Researcher: The target is a carbohydrate-binding domain-containing protein from Mucilaginibacter: MIKKVNSYFVSPENDFQDIALMFNNAEKCQIDQLLWSNSGYFPGVEFNIAYTTDAILLKYFVKEKYAVARHTEVNDLVYKDSCVEFFLSFNNGRSYYNLEFNCIGTPYCAYGMDRHNRVELPVDVVKQIVLLNDIKKVEKQDYTEWEIALLIPFKVFVHDHITSLKGCECKANFYKCGEETPEPHYLSWNNIINSEPDFHLPQFFGTINFV

The starting design is a 65-residue minibinder: MDYVNRNRRERDGASVEVEGPVDEARVRLVHRRADGSVDDVRIPAADGRARWLEIARKIDPELLA

In silico complex, binder last:
Amino acid sequence: MIKKVNSYFVSPENDFQDIALMFNNAEKCQIDQLLWSNSGYFPGVEFNIAYTTDAILLKYFVKEKYAVARHTEVNDLVYKDSCVEFFLSFNNGRSYYNLEFNCIGTPYCAYGMDRHNRVELPVDVVKQIVLLNDIKKVEKQDYTEWEIALLIPFKVFVHDHITSLKGCECKANFYKCGEETPEPHYLSWNNIINSEPDFHLPQFFGTINFV
Amino acid sequence: MDYVNRNRRERDGASVEVEGPVDEARVRLVHRRADGSVDDVRIPAADGRARWLEIARKIDPELLA
């Protein structure tokens, strides 16, 4: 079964910090497909998504044993860190954006048709993404909780001409990974069937309805 | 604004946060130490992330190892 999520409109007059707080109490989707696991390590990851007249609003909620971020510069290889990812296509998966963020908010953003034929988005475009993150380490409970809320202006999608998402249906997937953390892991919202680790498989994308 | 609030707490009470912009050129940086002392300053926006990382690395070396 292919997963589907509704993204509801939020007035652009609302302050983003207030919207990010409202997401805490709203219904959440689970990133609950454990992929390519040898150990069975399974962090808890949720998200919710909304949109405005000119941006996508997305928040992730993560509970994991080790939150690690070695990469600090825009377009570093953040998938090696404690990382959440948003893959989005406006053309039925023929090409797609991959927007990736480690737990300290370092972004990697690119566009292309497949894993190997991609171009990074310009740094000045990536820096227009607004992010709010919070990391809490509670040593007695031996885990880290972290959140990241993202305001992604439509103008980030420089290979498309997005003026409105109202009534649109897009192919997308949401991921969690940590390839070079102490407990390497891969999770997806919509399931992937592949013998090797690979998130760049748009045939396995789920669906966002921008209602 | 390109950079946003970062807030991290450990059981000893230490944390660092950057929030802004507070005006055209500055962000607010708040550093709470384990002894309860607090620095609450306005710094150039271009320096916010680098200063945050410097302090965060000391508070939680495992996070930024």

How does it sit?

Modeller: Binder Trp52, Leu63 and Leu64 gather around target Ile104, while the binder's first strand reaches target Leu132 and Glu139. All structures and binding outcomes here are computed, not measured.

Researcher: Would the Tyr3Lys variant bind less well than the start, our reference?

Modeller: Yes, it is predicted to bind less well. Binder Tyr3, in a loop, grazes target Lys127, whereas lysine finds no stable contact and the binder sits differently. That rearrangement obscures the cause.

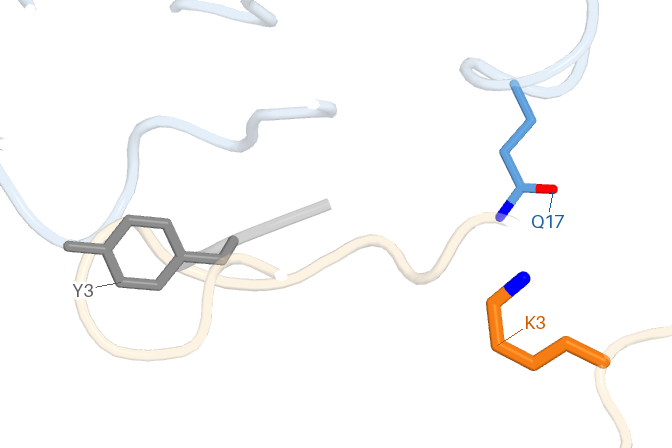
Tyr3Lys near target Gln17, with the old binder overlaid on the new pose, the old side chain gray, the new orange and target residues blue. Only one of the repeated predictions is pictured each time, with dashes for its possible hydrogen bonds; the text counts only contacts that most of the models share.

Researcher: Assume Asn7Tyr is introduced. Is binding predicted to drop?

Modeller: No, it's predicted to rise sharply. On the binder's first strand, Asn7 only brushes target Asn133 and Ile135. Tyrosine rests against that isoleucine, plausibly covering more nonpolar surface. This becomes the reference.

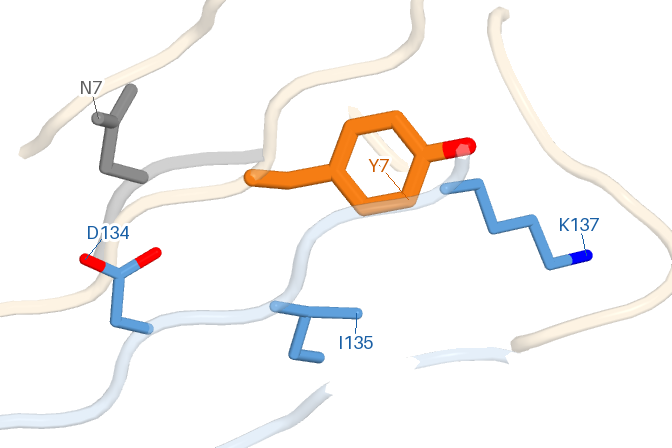
Asn7Tyr with target Asp134, Ile135 and Lys137.

Researcher: Can I order Tyr3Phe without worrying about losing binding?

Modeller: No, predicted binding drops. Binder Tyr3 lies against target Gly105 and Leu131; phenylalanine keeps only the glycine contact. Removing the hydroxyl may change how the ring sits.

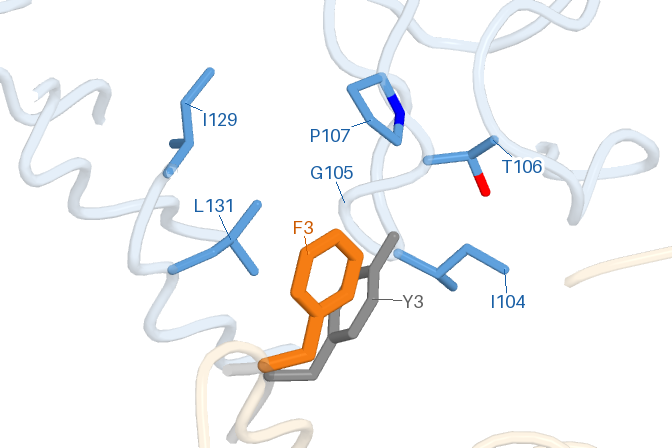
Tyr3Phe with target Gly105, Pro107 and Leu131.

Researcher: Would Met1Leu bind less well than the reference?

Modeller: Yes, far less well in the prediction. The binder's terminal methionine nestles among target Pro107, Lys127, Ile129 and Leu131. Leucine adds a backbone hydrogen bond to target Lys127 but loses the proline and isoleucine, perhaps because its branched chain has less reach.

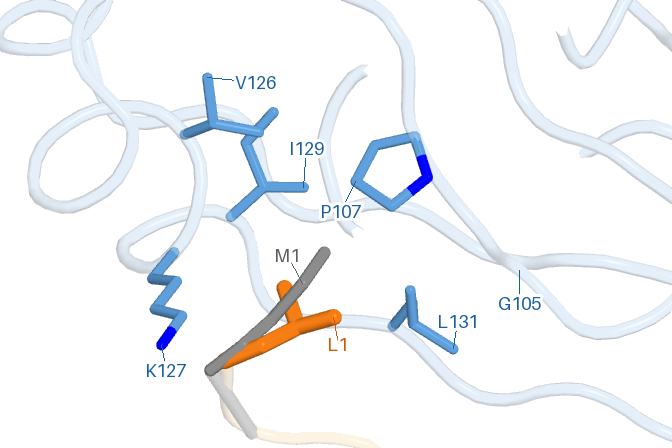
Met1Leu with target Pro107, Lys127, Ile129 and Leu131.

Researcher: Assume Tyr3Val and Arg8Glu go in together. Is binding predicted to drop?

Modeller: No, it's predicted to stay level, so the reference stands. Valine gives up target Gly105 and Leu131 and only skims Leu132. On the binder's strand, glutamate keeps arginine's backbone hydrogen bonds to target Ile135 and Lys137. This trial alone cannot separate the substitutions.

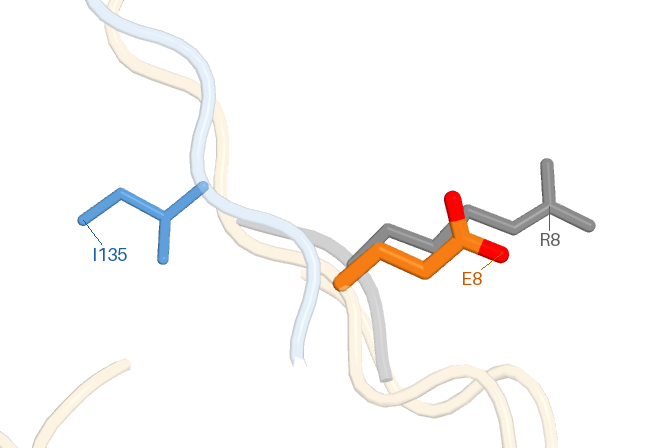
Arg8Glu with target Ile135.

Researcher: Can I order Glu62Leu without losing binding?

Modeller: No, expect a large drop. Binder Glu62, in a loop, hardly meets target Ala67 and Val68, and leucine has no lasting contact. The damage may be indirect: neighboring binder Leu63 loses its packing against target Ala67 and its backbone hydrogen bond with Ala69.

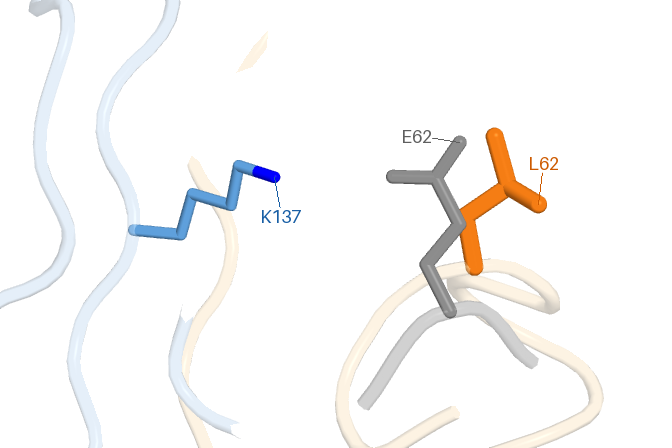
Glu62Leu with target Lys137.

Researcher: Would Arg8Glu alone bind less well than the reference?

Modeller: Yes, modelled binding is weaker. Arginine's backbone bonds to target Ile135 and Lys137 give way to a glancing contact with Ile135, and binder Glu10 loses its backbone pairing too. The strand seems to loosen, which Val3 may have offset in the paired trial.

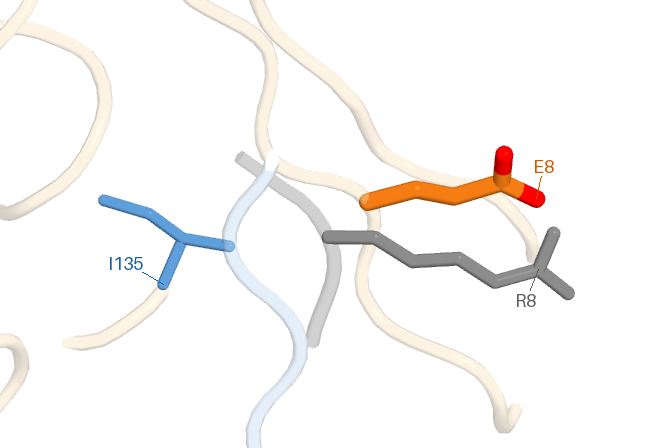
Arg8Glu with target Ile135.

Researcher: Suppose Arg8Leu is introduced. Is binding predicted to drop?

Modeller: Yes, it's predicted to drop. Leucine preserves the backbone bonds and adds packing against target Lys136, so local contacts don't explain it. Elsewhere, binder Leu53 and Leu63 lose target Thr72 and Ala67, respectively.

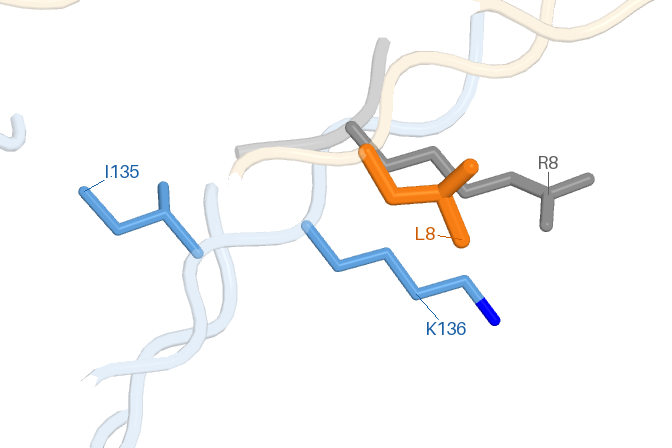
Arg8Leu with target Ile135 and Lys136.

Researcher: Can I order Met1Arg with Asp60Ile without losing binding?

Modeller: No, predicted binding falls steeply. Arginine trades methionine's snug packing for faint contact along target Lys127 to Val130. In the binder's closing loop, isoleucine still touches target Lys137 but cannot make aspartate's salt bridge. Either loss could be responsible.

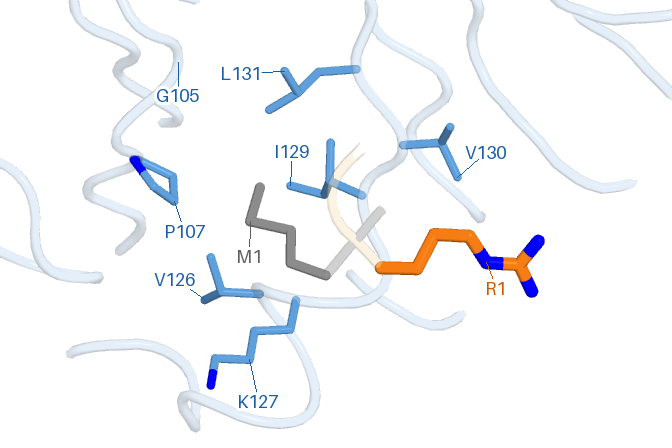
Met1Arg with target Pro107, Lys127, Ile129 and Leu131.

Researcher: Would Arg6Leu with Tyr7Gly bind less well than the reference?

Modeller: Yes, it is predicted to bind far less well. Binder Arg6 pairs with the backbone of target Asn133 and Ile135 and forms a salt bridge with Asp134, while binder Tyr7 covers target Ile135. The variant cannot be placed reliably, so its contacts are unknown. Lost charge, lost packing and glycine's flexibility could all contribute.

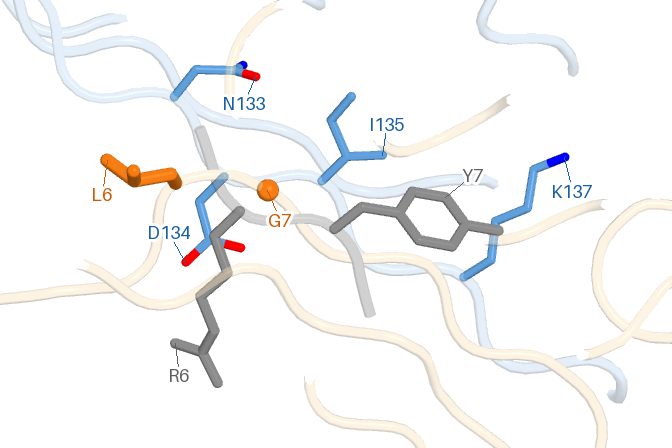
Arg6Leu and Tyr7Gly overlaid on the earlier design's pose, with target Asn133, Asp134, Ile135 and Lys137.

Researcher: Assume Arg9Leu is introduced. Is binding predicted to drop?

Modeller: No, it's predicted to rise. Binder Arg9 merely grazes target Lys137, whereas leucine settles against target Ile135, probably a better nonpolar match. The binder's strand shifts along the target, and its Asn5 and Arg6 now hydrogen-bond to the backbone of target Leu131. The new reference carries Tyr7 and Leu9.

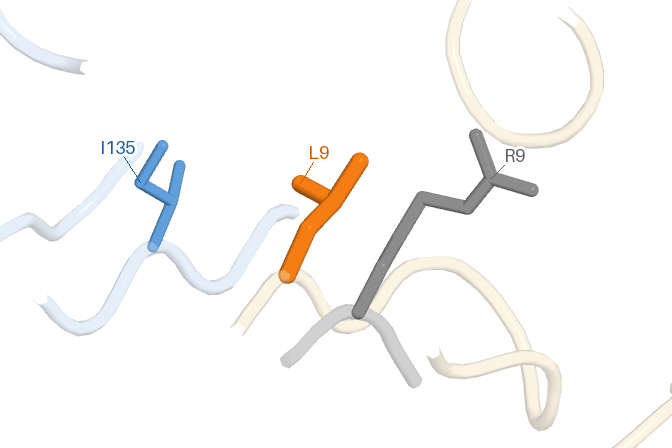
Arg9Leu with target Ile135, the old binder overlaid on the new pose.

Researcher: Can I order Leu64Phe without losing binding?

Modeller: Yes, binding is expected to hold steady. Near the binder's end, leucine touches target Ala69 and Ile104, and phenylalanine only Ile104. The larger ring brings no apparent benefit, so Leu64 stays.

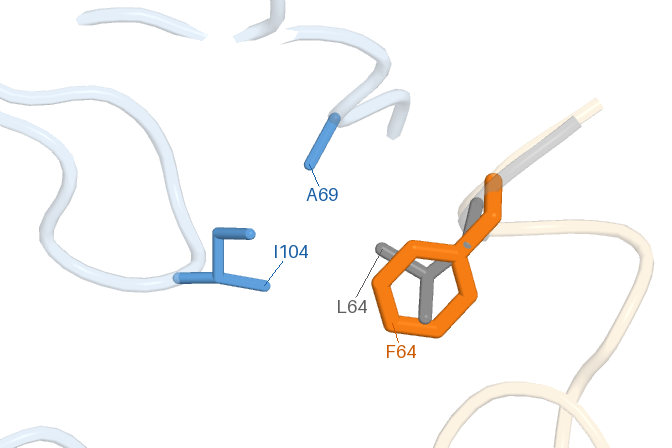
Leu64Phe with target Ala69 and Ile104.

Researcher: Would Tyr7Asn bind less well than the reference?

Modeller: No, about as well by prediction. In the shifted pose, tyrosine leans on target Leu131. Asparagine instead hydrogen-bonds to target Asn133 and the backbone of Ile104, apparently an even exchange. The reference is unchanged.

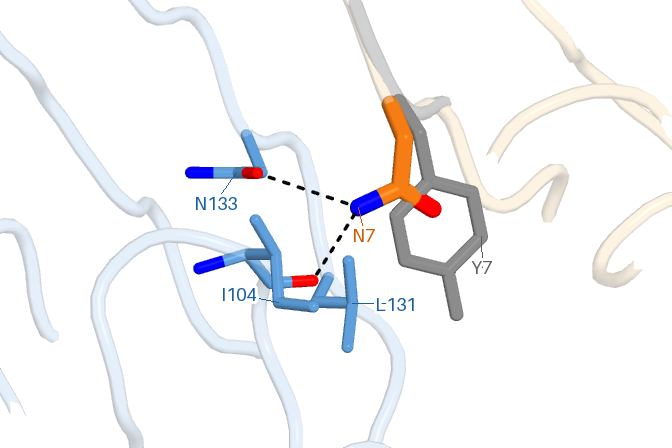
Tyr7Asn with target Ile104, Leu131 and Asn133.

Researcher: Assume Tyr3Lys and Tyr7Asn are combined. Is binding predicted to drop?

Modeller: No, it's predicted to rise, and both substitutions enter the reference. Asparagine makes the same hydrogen bonds as before. Lysine, like tyrosine, lies against target Val130 and Leu151, presumably through its hydrocarbon stem, while binder Met1 and Asp2 gain contact with target Asp15. Since Tyr7Asn alone is level, Lys3 seems to supply the gain. It hurts in the starting design, so its value appears to depend on Leu9 and the shifted pose.

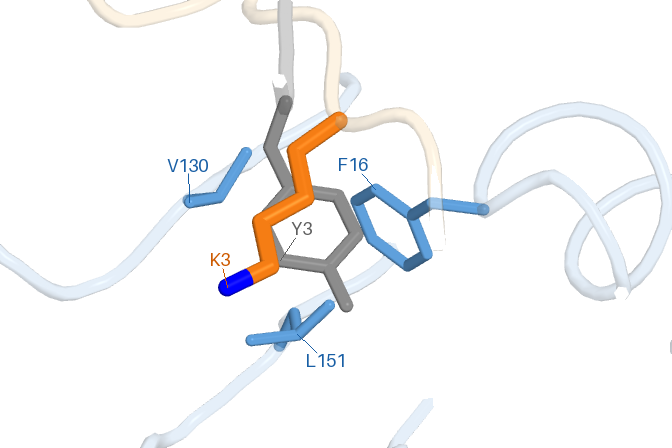
Tyr3Lys with target Phe16, Val130 and Leu151.

Researcher: Can I order Arg57Thr without losing binding?

Modeller: Yes, predicted binding holds steady. On the binder's helix, Arg57 scarcely reaches target Thr72 and threonine makes no persistent contact, so little seems at stake. The reference keeps arginine.

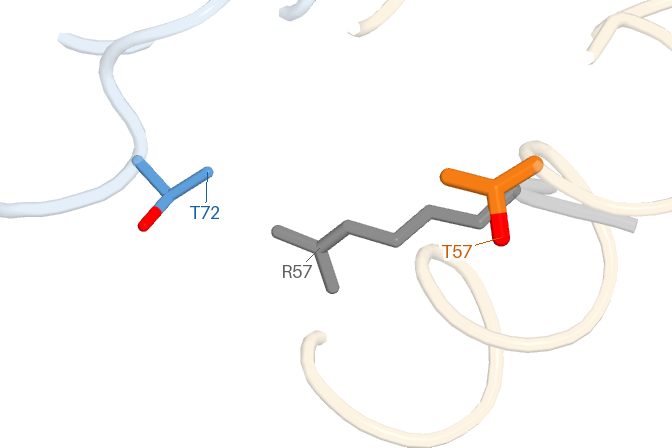
Arg57Thr with target Thr72.

Researcher: Which design is best overall?

Modeller: The one carrying Tyr3Lys and Arg9Leu, with Asn7 restored, which is predicted to bind far better than the start: MDKVNRNRLERDGASVEVEGPVDEARVRLVHRRADGSVDDVRIPAADGRARWLEIARKIDPELLA

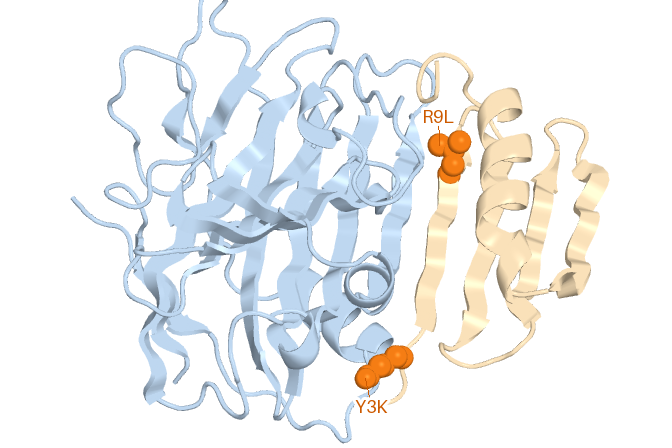
The final complex, with the target pale blue, the binder pale orange and the Tyr3Lys and Arg9Leu side chains as orange spheres.

Researcher: What does this target want from a binder?

Modeller: The predictions favor a strand whose Arg6, Arg8 and Glu10 pair with the target backbone from Leu131 to Lys137. Binder position 9 suits a nonpolar side chain against target Ile135, and binder Arg6 supplies a positive charge for target Asp134. In that pose, binder position 3 favors lysine alongside Asn7, though position 7 also accommodates tyrosine when Tyr3 is present. Binder Met1 lies against target Pro12, Phe16 and Ile19, and binder Trp52, Leu63 and Leu64 cover nonpolar surface around target Ala67, Ala69 and Ile104.

Predictions from the earlier pose argue against leucine at binder positions 1, 8 or 62, phenylalanine at 3, and glutamate alone at 8. They also disfavor Met1Arg with Asp60Ile, and Arg6Leu with Tyr7Gly. Those preferences deserve another look whenever the pose moves.